# Binding a Pichia glutaredoxin-like protein

This site asks a binder to pair up exposed backbone, accommodate charges of both signs and cover hydrophobic side chains, all in a small area. The target is a glutaredoxin-like protein from Pichia, and much of the site consists of loops.

Target sequence: MFRQVLRHSTQFSNRASLNRTCTRDITTKLRFFTKPDCMLCYEANVVLENALDDVKPEMRKTIKDVEYVDISKPENRGWFDCYRYDIPVLHVERDEYKKVVFMHKFDHEELVEELGQEL

Starting minibinder, 92 residues: QNMIEIMKKIIDIVKEMIEIAQDGGDEEKYKKKLEELRKIFSENGFSNDEASNEVNAAISELDKEGFNPEKAYEAGKKILKFLDEQYEKLKQ

This is the structural model for those sequences.
């Protein structure tokens, strides 16, 4: 009835070392908007990959593989209309938190700070 | 000449410049677009000091330091912002 709590996360977590804090299971999803032949996008991806390598291991485990969205594909027409002149664009998405967006040029230290943020 | 048509032409040229920069740029093509903008500004009595100043700064940057796709991209985005603001006022 009122969705309440998700206390019950069904076990999945071998977070036994953190088992008494059963409400902190946050996963970070990354979507990187790009298109073929976008050199600035390729350079930004290098910055992102280097930033991911610099995130502390315990936080890095909470970050899924990057989902690359090719805005030039027909099925992504909405993203093309939105980001055509703004790529590279990165969405950092965590359930229950406001999405964070990086665009145009990525800064390594800002990315490491955002991606390593404990919430 | 219809100012709205002139603004649309200018905005399209700047959008092309942005894409050239995103792709890593053809410096010569990018410079030609900047000079085309400067010419349109002067021939049509176009009045947007912020956009004109940014175009002139971008040409000077190319001449002094050469083509840098990231700087070219930033310049294009600034120019587009100034033009979009003016275009929206013109439509009111």
């Amino acid at each position: 009835m009122f969705r309440q709590v998700l206390r019950h996360s069904t076990q999945f977590s071998n977070r036994a070392s953190l088992n008494r804090t059963c409400t902190r299971d946050i996963t970070t999803k990354l979507r990187f908007f790009t298109k073929p032949d976008c050199m600035l996008c390729y350079e930004a991806n290098v910055v992102l990959e280097n930033a991911l390598d610099d995130v502390k291991p315990e936080m890095r485990k909470t970050i899924k593989d990057v989902e690359y969205v090719d805005i030039s594909k027909p099925e992504n027409r909405g993203w093309f209309d939105c980001y055509r002149y703004d790529i590279p664009v990165l969405h950092v998405e965590r359930d229950e938190y406001k999405k964070v967006v990086f665009m145009h040029k990525f800064d390594h230290e800002e990315l490491v700070e955002e991606l390593g943020q404990e919430l | 000449q219809n100012m709205i048509e002139i603004m649309k032409k200018i905005i399209d040229i700047v959008k092309e410049m942005i894409e050239i920069a995103q792709d890593g740029g053809d410096e010569e093509k990018y410079k030609k677009k900047l000079e085309e903008l400067r010419k349109i500004f002067s021939e049509n009595g176009f009045s947007n000091d912020e956009a004109s100043n940014e175009v002139n700064a971008a040409i000077s940057e190319l001449d002094k330091e050469g083509f840098n796709p990231e700087k070219a991209y930033e310049a294009g985005k600034k120019i587009l912002k100034f033009l979009d603001e003016q275009y929206e006022k013109l439509k009111q």

The binder meets the target with its helices 1 and 4. Each step makes one or more replacements in the working design, the best binder so far, and is judged against it. All structures and outcomes here come from computation, and none has been measured.

## Helix 1 and the target's loops

Step 1. What does Lys15Tyr do to binding?

Prediction: It greatly impairs binding. The binder's Lys15, in helix 1, packs against the target's Tyr85, whereas the variant has no dependable modelled position on the target. Lysine's flexible carbon chain may lie along that ring in a way a rigid second ring cannot.

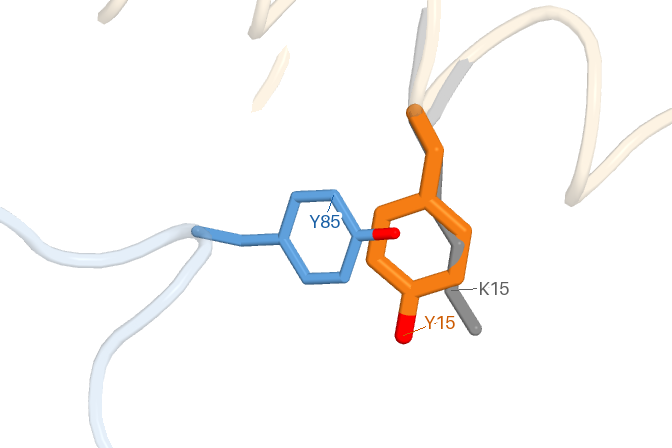
Lys15Tyr laid onto the earlier pose beside target Tyr85, with the old side chain gray, the new one orange and target residues blue. Dashes in these pictures mark polar contacts in a single prediction; some don't hold up in repeat predictions, and the text doesn't count them.

Step 2. Could Gln22Met give the binder a tighter hold?

Prediction: No, a far looser one. The binder's Gln22 hydrogen-bonds through its backbone to the backbone of target Met39 and Leu40, and through its side chain to the backbone of Arg84 and Ile87. Methionine is similar in length but lacks the amide, which probably explains why no convincing complex emerges.

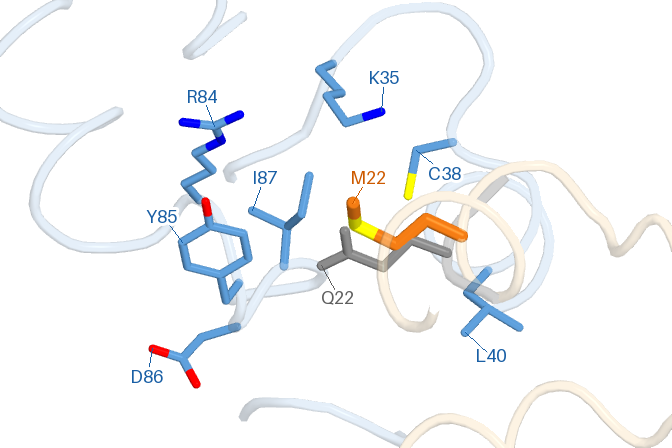
Gln22Met overlaid on the earlier pose near target Leu40, Arg84 and Ile87.

Step 3. Should Lys15Ala+Asp23Tyr be considered a downgrade from the working design?

Prediction: Yes, a large downgrade, with the binder's placement left uncertain. Alanine removes most of the chain that rests on target Tyr85, while tyrosine removes the charge that binder Asp23 pairs with target Lys35. Either replacement, or both, could be responsible.

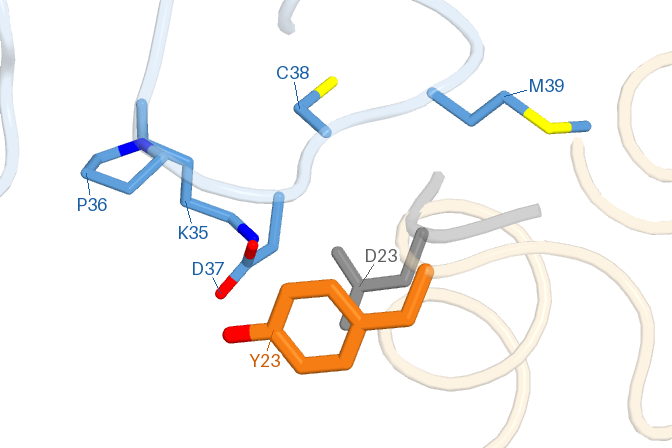
Asp23Tyr superposed on the earlier pose near target Lys35, Asp37 and Met39.

Step 4. Is Gln22Tyr+Asp23Pro harmful or helpful?

Prediction: Very harmful, apparently, and no reliable arrangement is found. The binder gives up both the amide that reaches target Arg84 and Ile87 and the salt bridge to Lys35. Proline, lacking a backbone NH, may also distort the end of helix 1, but these effects cannot be separated.

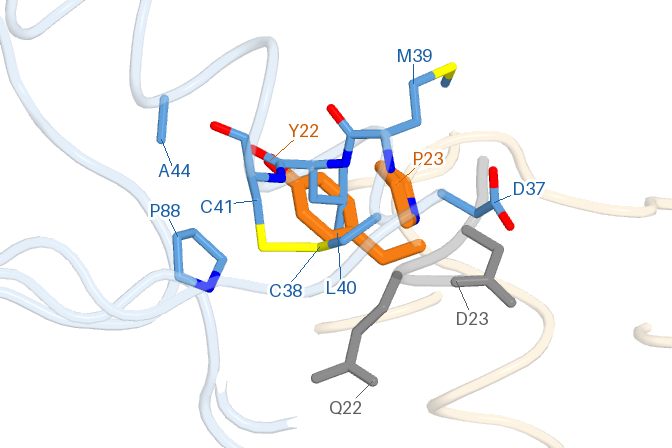
Gln22Tyr+Asp23Pro laid onto the earlier pose beside target Asp37, Met39 and Leu40.

Step 5. True or false: with Ala21Arg, the binder no longer binds as well as the working design.

Prediction: True, it binds much less well. The binder's Ala21 only grazes target Leu40, and with arginine the model cannot settle on a complex. A long, charged side chain plausibly crowds this spot next to the hydrogen bonds of Gln22.

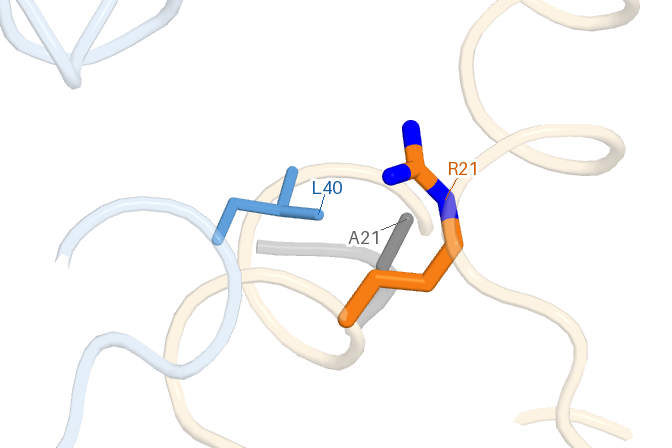
Ala21Arg beside target Leu40.

Step 6. How does Gln22Val affect binding?

Prediction: It severely impairs binding, leaving the docking in doubt. Valine is too short and nonpolar to reproduce the binder's side-chain bonds to target Arg84 and Ile87. Together with methionine, it suggests that hydrophobic bulk is no substitute for glutamine's amide.

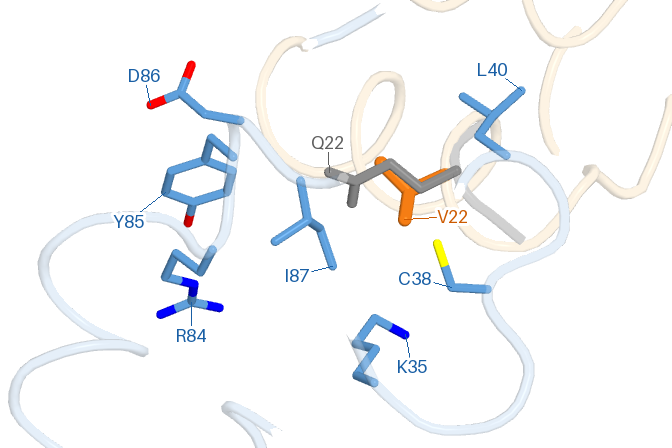
Gln22Val near target Leu40, Arg84 and Ile87.

## Helices 1 and 4 around target Tyr85

Step 7. Could Tyr73Gly tighten the binder's hold?

Prediction: No, the hold is much looser. The binder's Tyr73, in helix 4, packs against target Leu40 and His104 and hydrogen-bonds to the backbone of Tyr85, Asp86 and Ile87. Without it, no trustworthy complex appears. Glycine probably leaves a cavity where the ring sat, and it also tends to weaken helices.

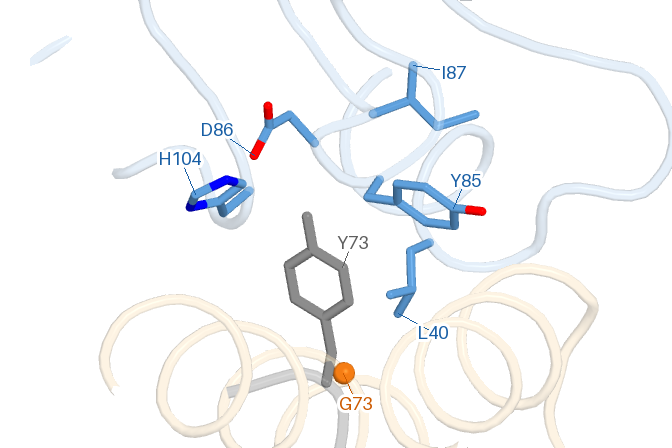
Tyr73Gly among target Leu40, Tyr85, Asp86, Ile87 and His104.

Step 8. Is Ile18Val+Tyr73Val a downgrade?

Prediction: Yes, a steep one, with no well-defined binding position. Both binder side chains shrink: Ile18, which lies against target Tyr85, and Tyr73, which covers Leu40 and His104. The missing ring is a likely cause given step 7, but the effect of Ile18Val alone is unknown.

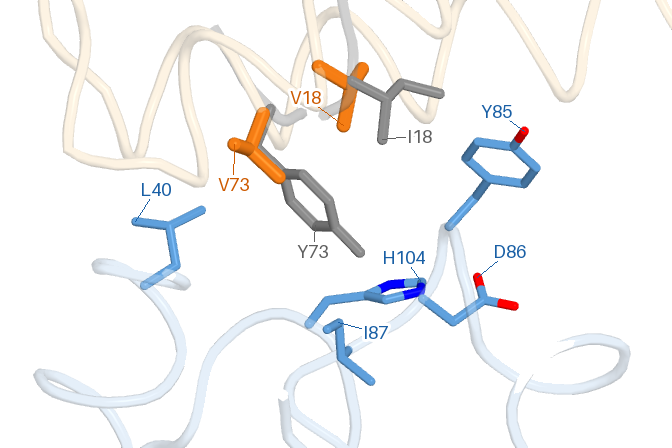
Ile18Val+Tyr73Val overlaid on the earlier pose near target Leu40, Tyr85 and His104.

Step 9. Does Lys15Ile harm or help?

Prediction: It appears to do great harm, and the complex becomes uncertain. Isoleucine might seem a natural partner for target Tyr85, but it is branched, shorter than lysine and uncharged. As with tyrosine, the result suggests that binder position 15 benefits from lysine's flexible reach or its charge.

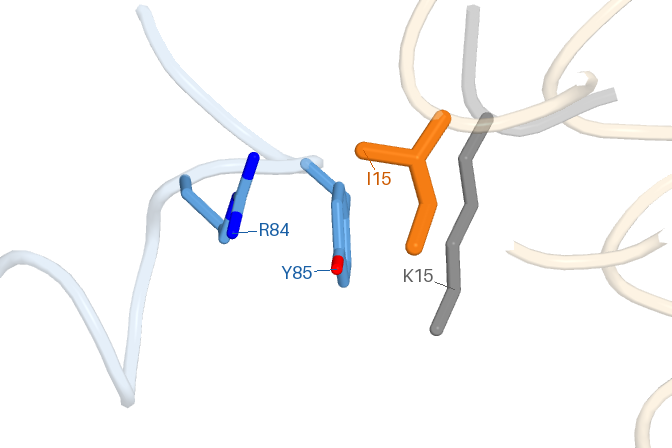
Lys15Ile beside target Arg84 and Tyr85.

## The end of helix 1 and other binder positions

Step 10. True or false: with Asp23Ser+Gly25His, the binder no longer binds as well as the working design.

Prediction: False, it binds better, and this becomes the working design. Binder position 23 loses its salt bridge to target Lys35 but gains a backbone-to-backbone hydrogen bond with Met39. In the following loop, where Gly25 made no lasting contact, His25 hydrogen-bonds to target Asp37. Binder Glu19 now pairs with Lys35.

Removing a negative charge near Asp37 and adding a hydrogen-bond partner both make chemical sense, but neither replacement can be credited alone.

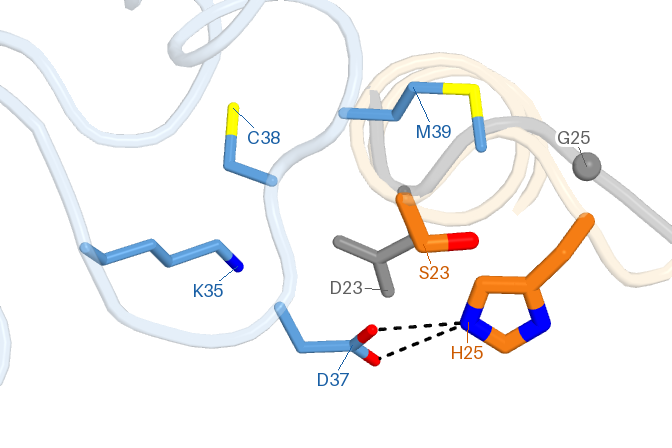
Asp23Ser+Gly25His near target Lys35, Asp37 and Met39.

Step 11. What does Tyr73Asn do to binding?

Prediction: It impairs binding greatly, and the model offers no secure placement. Asparagine can form hydrogen bonds, but it is much smaller than the binder's tyrosine. It probably cannot fill the space between target Leu40 and His104.

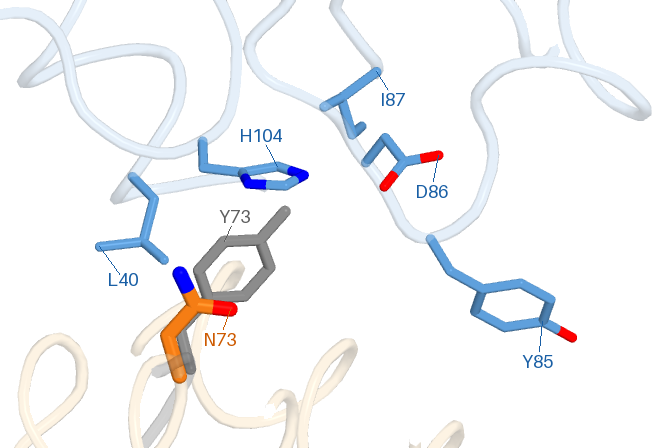
Tyr73Asn superposed on the earlier pose near target Leu40, Asp86 and His104.

Step 12. Could Ala21Met+Gln22Arg give a tighter hold?

Prediction: No, a far looser hold, with no credible docking. Methionine adds bulk to the binder beside target Leu40. Arginine offers hydrogen-bond donors, but it is longer than glutamine and lacks the accepting oxygen, so it may not match the backbone of target Arg84 and Ile87. The blame cannot be divided between them.

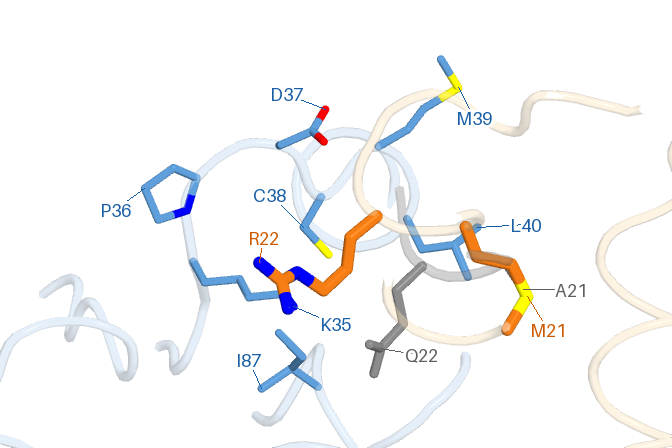
Ala21Met+Gln22Arg laid onto the earlier pose near target Met39, Leu40 and Ile87.

Step 13. Should Lys33Leu count as a downgrade?

Prediction: Yes, a major one, with the binding arrangement unresolved. The binder's Lys33 sits in helix 2 and has no persistent contact with the target, so the contacts do not explain this result. An effect on the binder's own fold is possible.

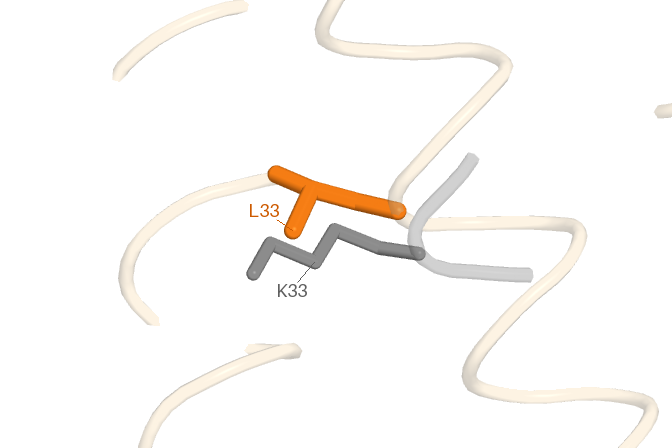
Lys33Leu overlaid on the earlier pose, with no target residue close enough to be drawn.

## Helix 4 beside target His104 and Lys105

Step 14. Is Glu70Trp harmful or helpful?

Prediction: Helpful, apparently, and it joins the working design. The binder's Glu70 packs against target Lys105 and forms a salt bridge with it, but also sits near the like charge of Glu43. Trp70 packs against Leu40, Glu43, Pro88, His104 and Lys105, and hydrogen-bonds to Glu43.

Broader packing and relief of repulsion probably outweigh the lost salt bridge. Elsewhere, binder Ser23 gains a hydrogen bond to the backbone of target Asp37, and binder Tyr73 gains one to His104.

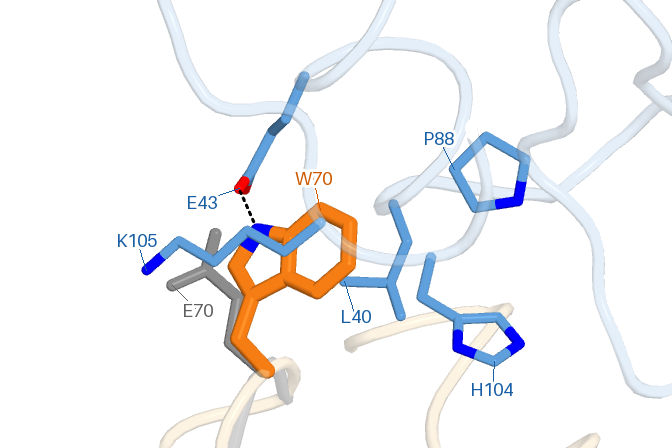
Glu70Trp among target Leu40, Glu43, Pro88, His104 and Lys105.

Step 15. True or false: with Glu74Ser, the binder no longer binds as well as the working design.

Prediction: False, it binds about as well, and the working design keeps Glu74. Neither glutamate nor serine at this helix 4 position stays in contact with the target, which fits the lack of a clear effect.

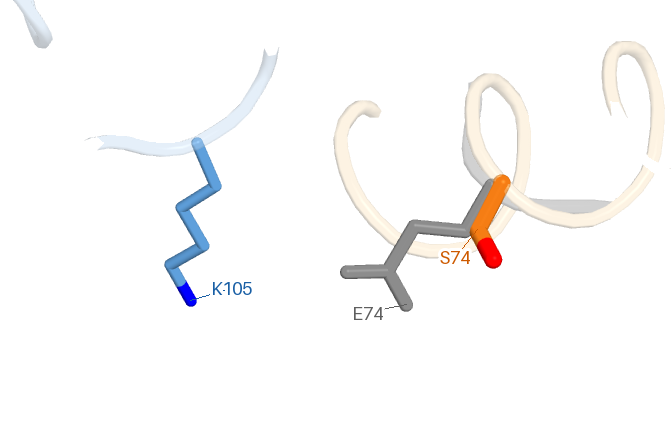
Glu74Ser near target Lys105.

Step 16. How does Tyr73Phe affect binding?

Prediction: It enhances binding and is carried forward. In the working design, binder Tyr73 hydrogen-bonds to target His104 and the backbone of Tyr85. Phe73 loses those bonds, keeps the packing against Leu40 and His104, and also packs against Asp86.

Set beside glycine and asparagine, this points to the aromatic ring as the essential feature. The hydroxyl's bonds may not repay the cost of taking it out of water.

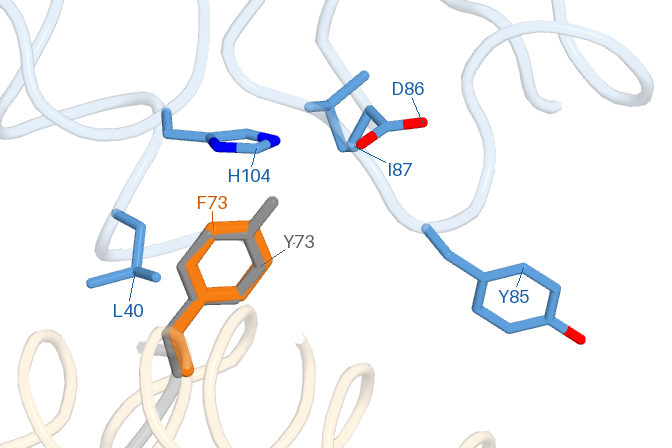
Tyr73Phe among target Leu40, Tyr85, Asp86 and His104.

## Helix 1 from target Arg84 to Asp37

Step 17. Could Glu19Leu+Gln22Thr tighten the hold?

Prediction: No, it loosens the hold greatly, and no dependable complex results. Binder Glu19 packs against target Tyr85 and forms salt bridges with Lys35 and Arg84, which leucine cannot make. Threonine is polar but probably too short to replace Gln22. The cost of losing Glu19 alone remains unknown.

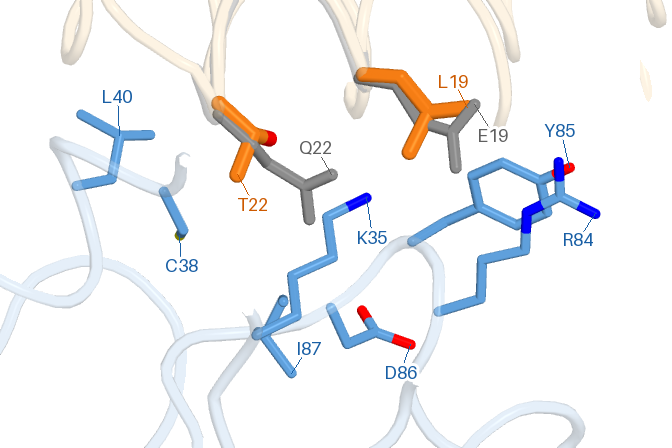
Glu19Leu+Gln22Thr superposed on the earlier pose near target Lys35, Arg84, Tyr85 and Ile87.

Step 18. Is Ala21His a downgrade from the working design?

Prediction: Yes, a large one, leaving the binder without a convincing position. Histidine puts a ring where the binder's small methyl group just brushes target Leu40. Every larger side chain tried here accompanies a heavy loss, suggesting little spare room, either at the interface or within the binder.

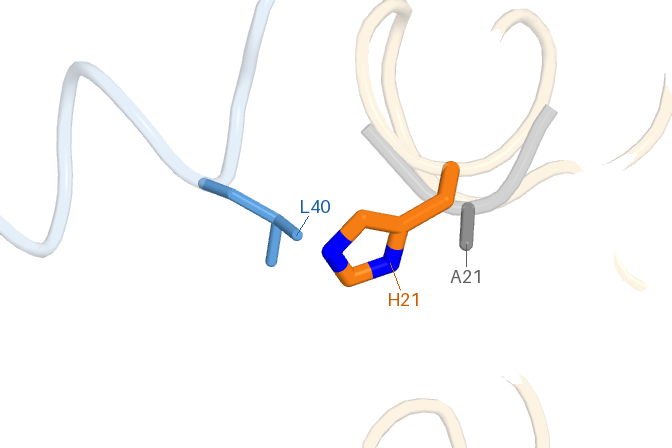
Ala21His laid onto the earlier pose beside target Leu40.

Step 19. Is Ser23Arg harmful or helpful?

Prediction: Neither, apparently, so Ser23 stays. The binder's serine hydrogen-bonds to the side chain and backbone of target Asp37 and to the backbone of Met39. Arginine instead packs against Asp37, with no salt bridge despite their opposite charges. This position seems to allow more than one way of meeting the loop.

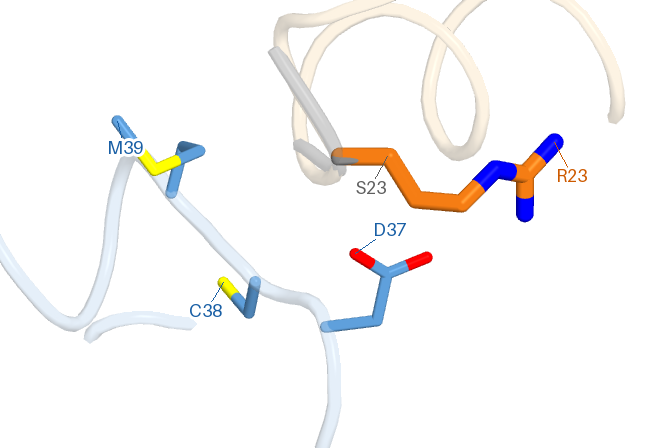
Ser23Arg near target Asp37, Cys38 and Met39.

## The whole interface

The best design carries Asp23Ser+Gly25His+Glu70Trp+Tyr73Phe. It is predicted to bind far better than the starting design, and its interface is modelled with confidence.

Final sequence: QNMIEIMKKIIDIVKEMIEIAQSGHDEEKYKKKLEELRKIFSENGFSNDEASNEVNAAISELDKEGFNPWKAFEAGKKILKFLDEQYEKLKQ

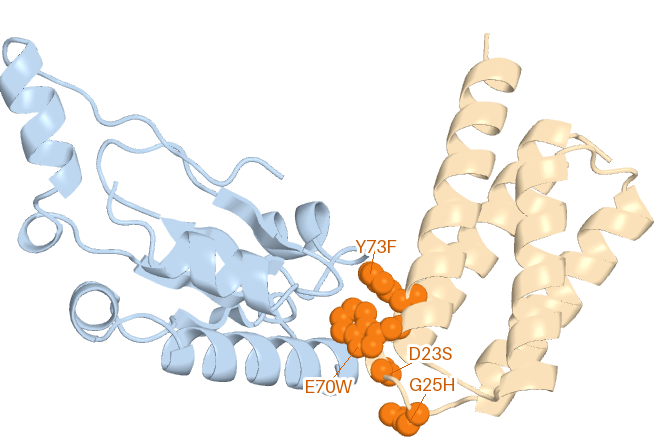
The whole final complex, with the target pale blue, the binder pale orange and the side chains that differ from the start as orange spheres.

On binder helix 1, the predictions favor glutamine at 22, whose amide reaches the target's backbone at Arg84 and Ile87, and a small alanine at 21. They favor keeping Lys15 against target Tyr85. Binder Ile18 and Glu19 also rest on that ring, with Glu19 pairing with Lys35 and Arg84, though neither is tested alone. Near target Asp37, the favored combination is serine at 23, where arginine does about as well, and histidine at 25.

On binder helix 4, the predictions favor aromatic rings over the target's Leu40 and His104: tryptophan at 70, which also hydrogen-bonds to Glu43, and phenylalanine at 73. Binder Lys77, never varied, forms a salt bridge with target Asp86 and a hydrogen bond to the backbone of Tyr85.

The predictions argue against replacing Gln22, enlarging Ala21, putting tyrosine or isoleucine at 15, or removing the ring at 73. They also disfavor leucine at 33, even though that binder position lies outside the interface.